Tuning an antibody against a bacterial YcfA-like protein

The starting design is an antibody Fv that sets its heavy-chain loops against loops of the target and its light chain against a positively charged helix. The target is a bacterial YcfA-like protein, possibly a single domain of it. Every structure and binding effect here is inferred by computation, not observed.

Target sequence: MKLPRDLGGTKLARTLCRKWGYKEIHQTGSHIILETEDPSHQRIAIPAHKSLKIGTLNSILRCVADHKSTTRERILDTL

Starting design: VH: QVQLVESGGGVVQPGGSLRLSCAASGFTFSDYFMHWVRQVPGKGLEWVAIIFTGGKMKYYADSVQGRFTISRDNSKKTLFLRMNSLRAEDTAVYYCAKDVYGDRSLAYWGQGTLVTVSS VL: DIQMTQSPSTLSASVGDRVTITCRASQGIEDDLAWYQQKPGKAPKLLIYKASTLQSGVPSRFSGSGSGTEFTLTITSLQPEDFATYYCQQDYYRLTFGQGTKVEIK

Backbone model:
């Protein structure tokens, strides 16, 4: 699996909201705070950087994939 | 191998209620978002609703919001649509459908079940 | 709602023809576009998703292109089994189908 090296936090957050059942509840400085209720409650923070570091992107994707019972690859395919 | 079989269609008077079911097999049902799509005979397709894997998040077309409820029982691999306050314009063939890779392209459809709302 | 407008509404063609159907979205939808084929009395069949990815089992004479607001389905050599109605569908925000394009024998 190859992670994008130029993906911004705003695009990731929008995709999670459009496709994966997240809602933006607020933004604190440089982070976008998302929540979801399906399958259960989860709150995550996404840095609003123009380009996410690969390690940060991978950590967010793993967290979402584990919670949503899906794969990082399926999430990447929706970006 | 993937099979979706709708049931529960029939004739109902305006203002009535009906519950559709969709029995799923040949895939891990609980891993996928599920949809209802309808089609007035001789007309185009209209998306009706989506339900997420956990069954807690749901979205509806404006035309059915507040009247229809989508639900799922993952242990029985079954999708449901409860339709209340039915109107003549709800007359259609109702399909259940399964997405592809989470992008909501609908790769597998059932055969459909006809709902007729008439007096 | 994102409106999807197909053209033409009806198309007459002969076996062997190259057929082109277009779909226009009322706002940008990136590549979140699928194409379906439907024959009378049957459920729709997915042909293409993500604008250009061919679904498994679909003949290679079908292809899709486009992004943003304009998309095209092409059949490079029309076969007898290809006379049907074709629908585009966006999944950028909720789901919306085009009104359909009926491909008829000339």
């Amino acid at each position: 699996m190859k992670l994008p090296r130029d993906l911004g936090g705003t695009k990731l957050a929008r995709t999670l909201c459009r496709k994966w059942g997240y809602k933006e509840i607020h933004q604190t400085g440089s982070h976008i705070i998302l929540e979801t209720e399906d399958p259960s409650h989860q709150r995550i923070a996404i840095p609003a950087h123009k380009s996410l570091k690969i390690g940060t992107l991978n950590s967010i994707l793993r967290c979402v994939a584990d919670h949503k019972s899906t794969t990082r690859e399926r999430i990447l395919d929706t970006l | 191998q993937v099979q979706l079989v709708e049931s529960g269609g029939g004739v109902v008077q305006p203002g009535g209620s009906l519950r559709l079911s969709c029995a799923a097999s040949g895939f891990t049902f609980s891993d996928y978002f599920m949809h209802w799509v309808r089609q007035v005979p001789g007309k185009g397709l209209e998306w009706v609703a989506i339900i997420f894997t956990g069954g807690k998040m749901k979205y509806y077309a404006d035309s059915v919001q507040g009247r229809f409820t989508i639900s799922r029982d993952n242990s029985k691999k079954t999708l449901f649509l409860r339709m209340n306050s039915l109107r003549a314009e709800d007359t259609a063939v109702y399909y259940c459908a399964k997405d592809v890779y989470g992008d909501r392209s609908l790769a597998y459809w059932g055969q459909g079940t006809l709902v007729t709302v008439s007096s | 709602d994102i409106q999807m407008t197909q053209s033409p509404s009806t198309l007459s063609a002969s076996v062997g023809d190259r057929v082109t159907i277009t779909c226009r979205a009322s706002q940008g939808i990136e590549d979140d576009l699928a194409w379906y084929q439907q024959k009378p009395g049957k459920a729709p069949k997915l042909l293409i998703y993500k604008a250009s990815t061919l679904q498994s089992g679909v003949p290679s004479r079908f292809s899709g292109s486009g992004s943003g607001t304009e998309f095209t389905l092409t059949i490079t050599s029309l076969q007898p089994e290809d006379f049907a109605t074709y629908y585009c569908q966006q999944d950028y925000y909720r789901l919306t189908f085009g009104q359909g394009t009926k491909v008829e024998i000339k």

Binder residues carry H: or L: for the heavy or light chain, and target residues have no prefix. Numbering is sequential along each chain.

At the outset, CDR-H2 hydrogen-bonds to Asp38 through its backbone, while H:Phe33 and H:Phe52 rest against Trp20. L:Glu30, L:Asp32 and L:Asp91 form salt bridges with the helix bearing Lys11, Arg18 and Lys19. This design is the first running best.

1. If the binder carried L:K50I and L:Y92H, would it bind more strongly? No, predicted binding would weaken sharply. L:Lys50 in CDR-L2 only grazes Asp77, Thr78 and Leu79, while L:Tyr92 in CDR-L3 lies against Arg18 and hydrogen-bonds to it through the backbone. The candidate has no reliable pose, so there are no new contacts to read, and neither mutation can be singled out.

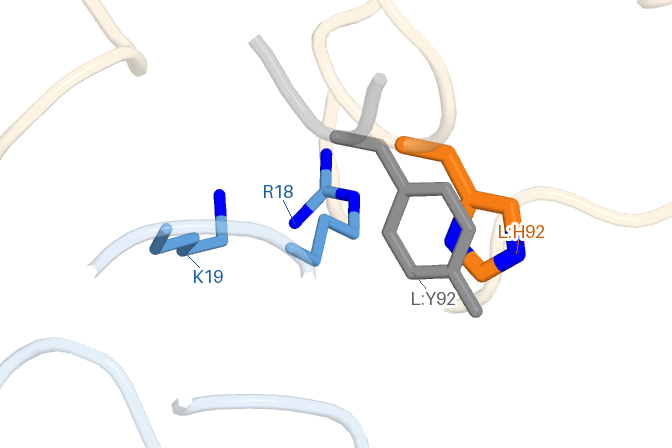
L:Y92H is shown near Arg18 and Lys19, with the old side chain gray, the new one orange and target residues blue. In every panel, a dashed line is a polar contact in that particular model; the description keeps to bonds found in a majority of the models.

2. Can you tell whether L:K50G affects binding? It seems to: computed binding falls steeply. Glycine removes the side chain altogether, and again no dependable pose emerges. The lysine's faint contacts do not explain so large a loss, but both candidates lacking it fare badly, which suggests that it matters.

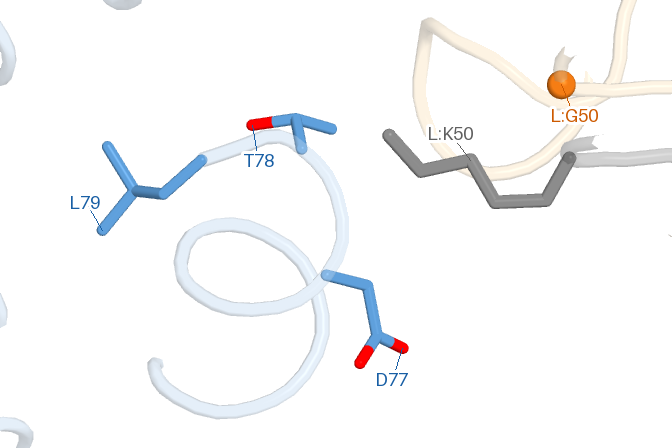
L:K50G is shown with Asp77, Thr78 and Leu79.

3. Do H:D31S and H:Y101Q leave binding unchanged? No, predicted binding goes up. Position 31 in CDR-H1 stays at the fringe, brushing Ser69. In CDR-H3, H:Tyr101 hardly reaches Arg74 and Thr78, whereas glutamine hydrogen-bonds to Thr70 and makes a backbone hydrogen bond with Arg74. A flexible, neutral amide plausibly suits this polar spot, although the gain belongs to the pair. Both mutations enter the running best.

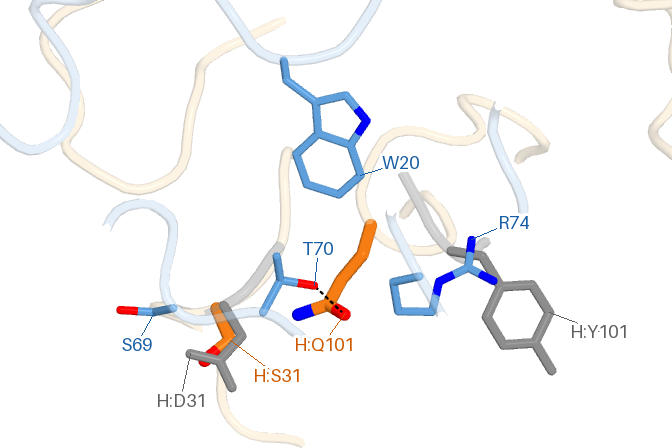
H:Y101Q and H:D31S are shown with Trp20, Ser69, Thr70 and Arg74, the old binder laid onto the new pose.

4. Is it fair to say that the H:F33I candidate outperforms the running best? No, it is predicted to underperform badly. The CDR-H1 phenylalanine leans on Trp20, but isoleucine merely skims Lys19. L:Glu30 and L:Asp32 also lose their salt bridges to Arg18, L:Asp91 loses a backbone hydrogen bond to Lys19, and L:Lys50 comes near the like charge of Lys19. The ring may help hold the surrounding loops in place.

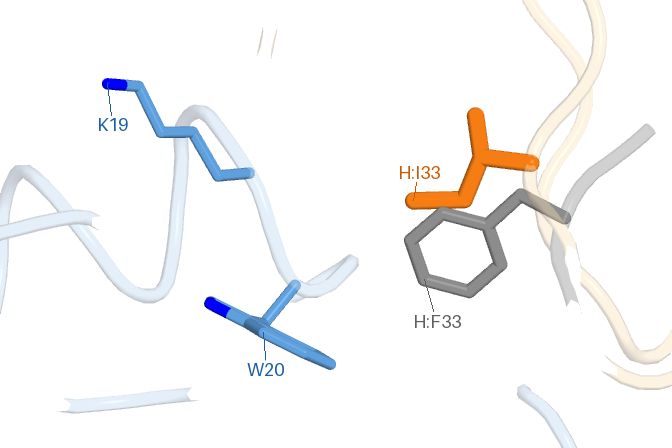
H:F33I is shown with Lys19 and Trp20.

5. With H:G54N, would binding get stronger? No, modelled binding would stay about the same. Asparagine keeps this CDR-H2 position's backbone hydrogen bond to Asp38, nestles against Asp38 and Pro39, and bonds to the backbone of Glu37 and Pro39. H:Thr53 and H:Gln101 gain hydrogen bonds too. However, H:Gly55 and H:Lys56 lose theirs to Asp38, and H:Phe33 leaves Trp20. Gains and losses appear to cancel, and glycine stays.

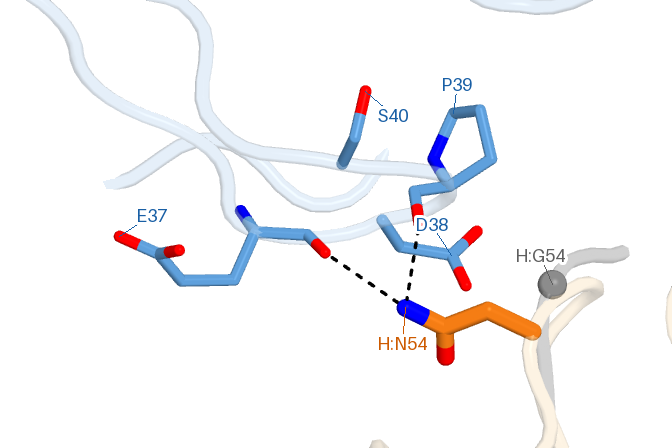
H:G54N is shown with Glu37, Asp38, Pro39 and Ser40.

6. Do L:D32Y and L:Y92F together affect binding? They seem to: predicted binding weakens. In CDR-L1, L:Asp32 forms salt bridges with Arg18 and Lys19. Tyrosine trades these for packing against Lys19 and a hydrogen bond to the Thr78 backbone, while phenylalanine at 92 lies on Arg18 as before. Losing an acid beside two positive charges is a plausible cause, though this pair alone cannot establish it.

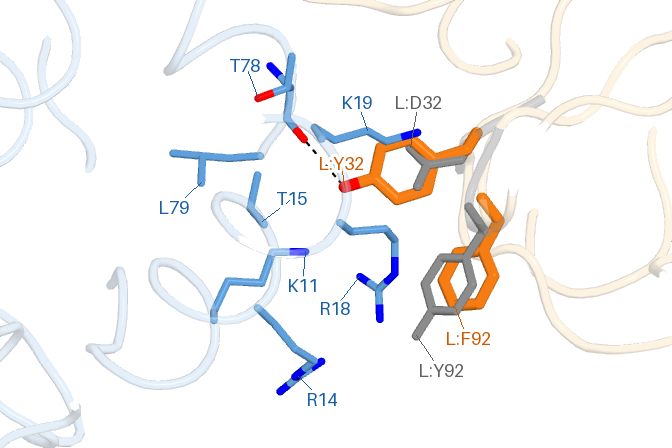
L:D32Y and L:Y92F are shown with Lys11, Arg14, Thr15, Arg18, Lys19, Thr78 and Leu79.

7. Does L:Y92F alone leave binding unchanged? Yes, it is essentially unchanged in the prediction. Either ring rests on Arg18, so the tyrosine hydroxyl seems dispensable. This points to L:D32Y as the source of the previous loss. The running best stays as it is.

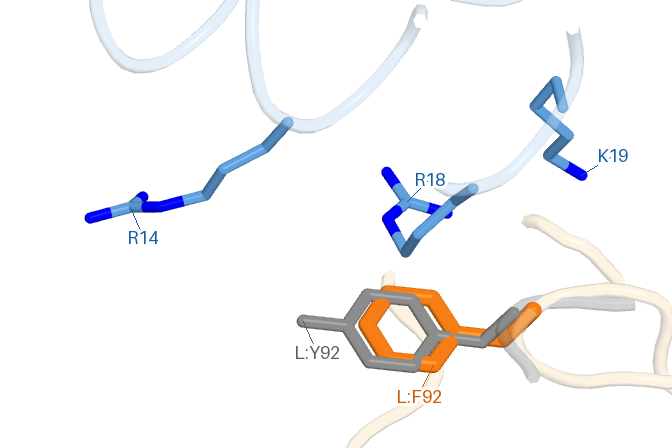
L:Y92F is shown with Arg14, Arg18 and Lys19.

8. Would you say the L:Y92D candidate outperforms the running best? Yes, it is predicted to do better. Aspartate gives up the packing on Arg18 and makes no lasting target contact. Elsewhere, H:Asp103 gains a salt bridge to Lys19, H:Thr53 a hydrogen bond to Asp38, and H:Gln101 one to the Ser69 backbone. The H:Phe33 contact with Trp20 and the L:Asp91 backbone bond to Lys19 disappear. Extra negative charge near the basic helix may help, or removing the ring may let the interface resettle. The mutation is carried forward.

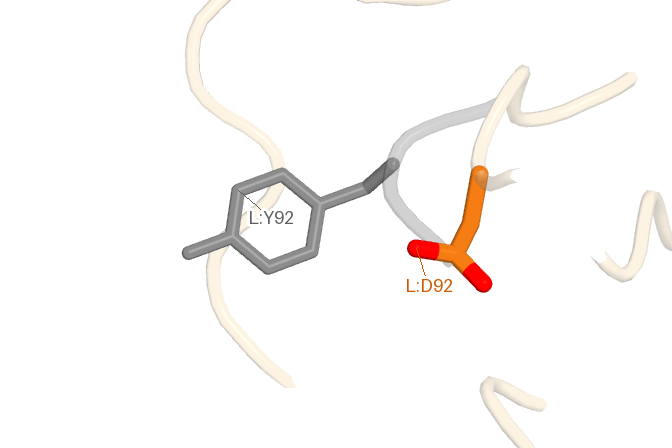
L:Y92D is shown with the old binder laid onto the new pose and no target residue close enough to draw.

9. If the binder carried H:Q101R and L:D32E, would it bind more tightly? No, it is expected to bind far more weakly. H:Gln101 sits against Trp20 and Thr70 and hydrogen-bonds to Ser69, Thr70 and Arg74, whereas arginine makes only glancing contacts. The longer glutamate at L:32 keeps the salt bridge to Lys19 but loses Arg18. H:Asp103 also loses its bridge to Lys19, and new contacts from H:Ser31 and H:Tyr32 do not compensate. Either mutation could be responsible.

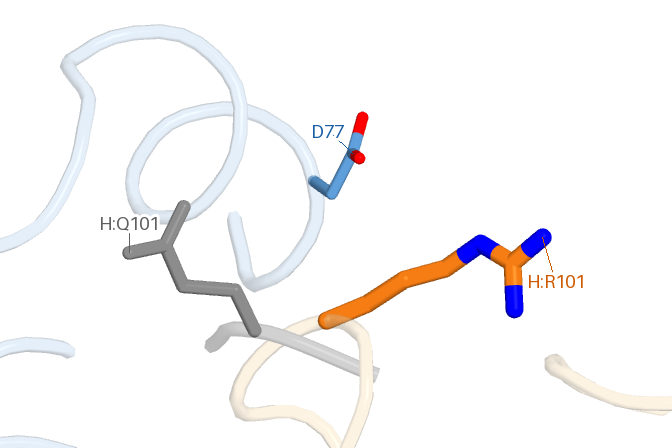
H:Q101R is shown with Asp77, the old binder laid onto the new pose.

10. Can you tell whether H:F52R makes a difference? It seems to: predicted binding drops heavily. H:Phe52 in CDR-H2 lies against Gly21 and Asp38, and with arginine no trustworthy pose is found. An acid nearby might seem to invite a positive charge, but this spot probably needs the flat, nonpolar face of the ring.

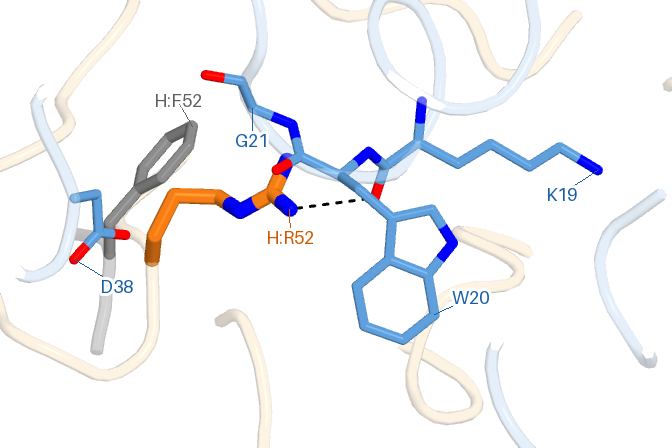
H:F52R is shown with Lys19, Trp20, Gly21 and Asp38.

11. Do H:T53Y and H:Q101Y leave binding as it is? No, computed binding goes down a long way. In CDR-H2, H:Thr53 hydrogen-bonds to Asp38 through both backbone and side chain. Tyrosine loses these bonds and leans on Trp20 and Lys68 instead. Restoring tyrosine at 101 exchanges the glutamine's hydrogen bonds for faint contacts. Both positions lose polar anchors, so the cost cannot be assigned to one.

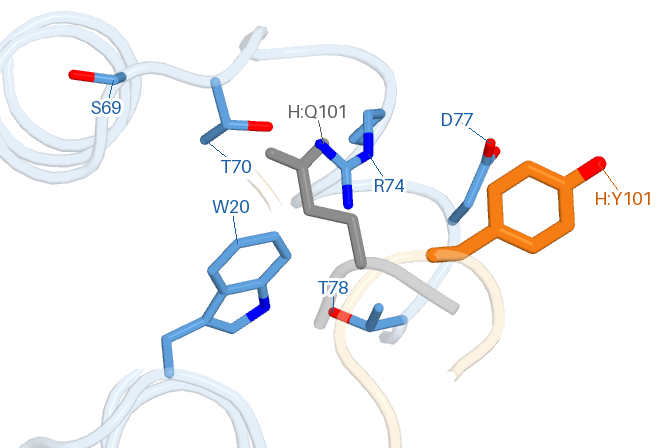
H:Q101Y is shown with Trp20, Ser69, Thr70, Arg74, Asp77 and Thr78.

12. Is it fair to say that the H:T53I candidate beats the running best? Yes, it comes out ahead in the prediction. Isoleucine gives up the threonine's side-chain hydrogen bond but keeps the backbone bond to Asp38 and adds packing against Pro39 and Lys68. L:Ile29 loses a backbone bond to Arg18. Branched like threonine, isoleucine may preserve the loop's shape while offering more nonpolar surface, where the bulkier tyrosine sacrificed the hold on Asp38. This candidate becomes the running best.

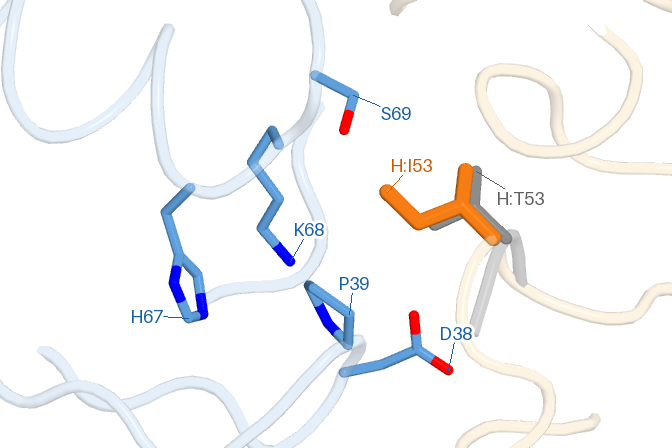
H:T53I is shown with Asp38, Pro39, His67, Lys68 and Ser69.

13. With H:Q101K, would binding strengthen? No, modelled binding would weaken greatly. Lysine abandons the glutamine's contacts with Trp20, Ser69, Thr70 and Arg74 and lies against Asp77. The pose shifts: H:Phe33 and H:Phe52 meet Trp20, but H:Phe52 leaves Gly21 and Asp38, and H:Ile53 loses its bond to Asp38. Lysine cannot accept hydrogen bonds with its side chain as an amide can, and Arg74 may repel it. The same reasoning fits the earlier arginine.

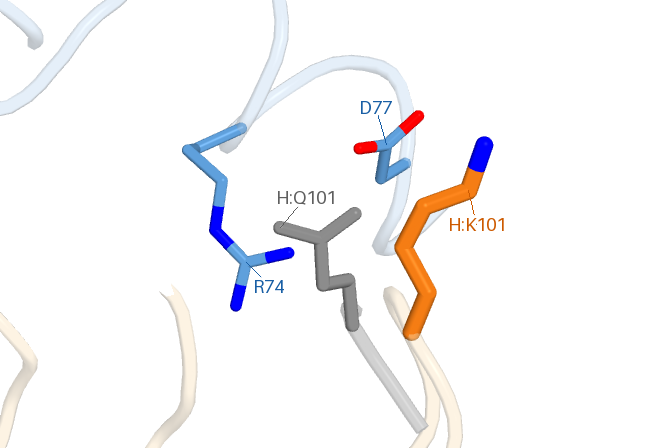
H:Q101K is shown with Arg74 and Asp77, the old binder laid onto the new pose.

14. Does H:S31Y have an effect on binding? It doesn't appear to in the prediction. Serine only brushes Ser69, and tyrosine makes fuller contact with it to no clear benefit. This edge position seems tolerant of size, and serine is retained.

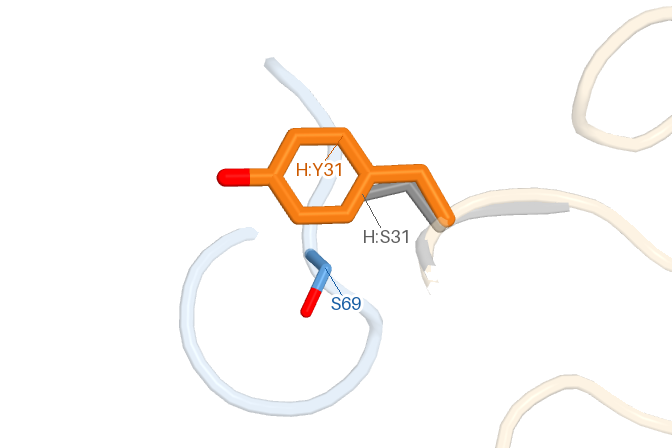
H:S31Y is shown with Ser69.

15. Do H:F52I and H:D103S leave binding unchanged? No, predicted binding goes down steeply. Isoleucine at 52 still touches Asp38 but no longer covers Gly21. In CDR-H3, H:Asp103 forms salt bridges with Lys19 and Arg74, while serine has no stable contact. H:Gln101 also loses some of its hold, and gains at H:Phe33, H:Arg104 and L:Glu30 do not make up for it. The ring and the acid may both matter, but their effects are not separated here.

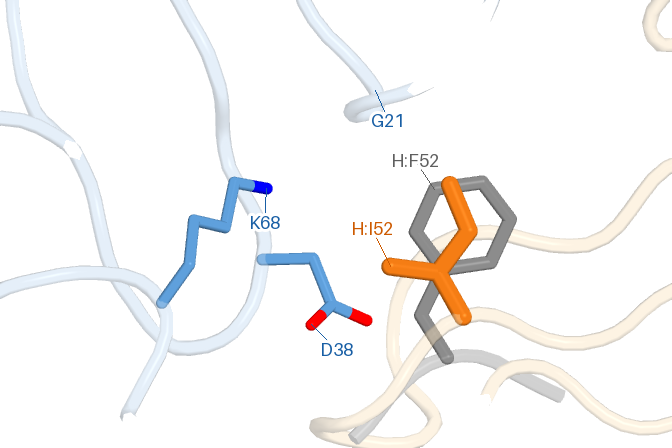
H:F52I is shown with Gly21, Asp38 and Lys68.

The overall best is candidate 12, carrying H:D31S, H:T53I, H:Y101Q and L:Y92D. It is predicted to bind far better than the starting design, with a confidently modelled interface.

Final design: VH: QVQLVESGGGVVQPGGSLRLSCAASGFTFSSYFMHWVRQVPGKGLEWVAIIFIGGKMKYYADSVQGRFTISRDNSKKTLFLRMNSLRAEDTAVYYCAKDVQGDRSLAYWGQGTLVTVSS VL: DIQMTQSPSTLSASVGDRVTITCRASQGIEDDLAWYQQKPGKAPKLLIYKASTLQSGVPSRFSGSGSGTEFTLTITSLQPEDFATYYCQQDDYRLTFGQGTKVEIK

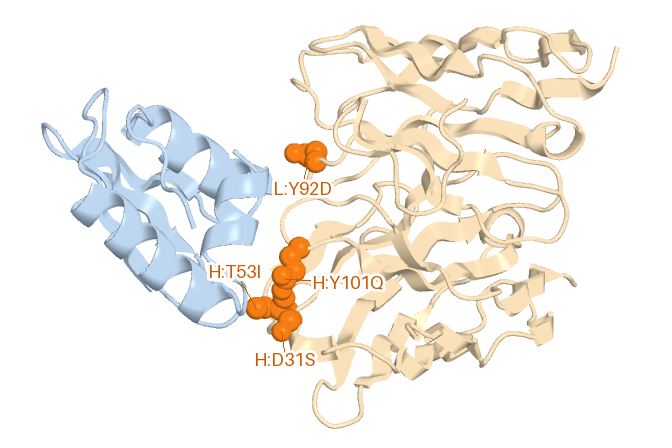
The whole final complex is shown with the target pale blue, the binder pale orange and side chains that differ from the start as orange spheres.

The predictions favor a binder that holds three parts of this target. At the Asp38 loop, they favor backbone hydrogen bonds from H:53 through H:57, an aromatic ring at H:52 over Gly21, and a compact nonpolar side chain at H:53 against Pro39 and Lys68. Between Trp20, Ser69, Thr70 and Arg74, they favor a neutral amide at H:101, with H:Asp103 nearby bridging Lys19 and Arg74. Along the basic helix, they favor acids at L:30, L:32 and L:91 to meet Arg14, Arg18 and Lys19, plus aspartate at L:92 despite its lack of steady contact. L:Tyr93, never varied, adds packing and hydrogen bonds to the backbone from Cys17 through Gly21.

The predictions argue against a positive charge at H:52 or H:101, and against trading the acid at L:32 for a ring. They also favor keeping H:Phe33 and L:Lys50, whose value direct contacts do not explain. Larger side chains at H:31 and H:54 are tolerated but bring no predicted gain.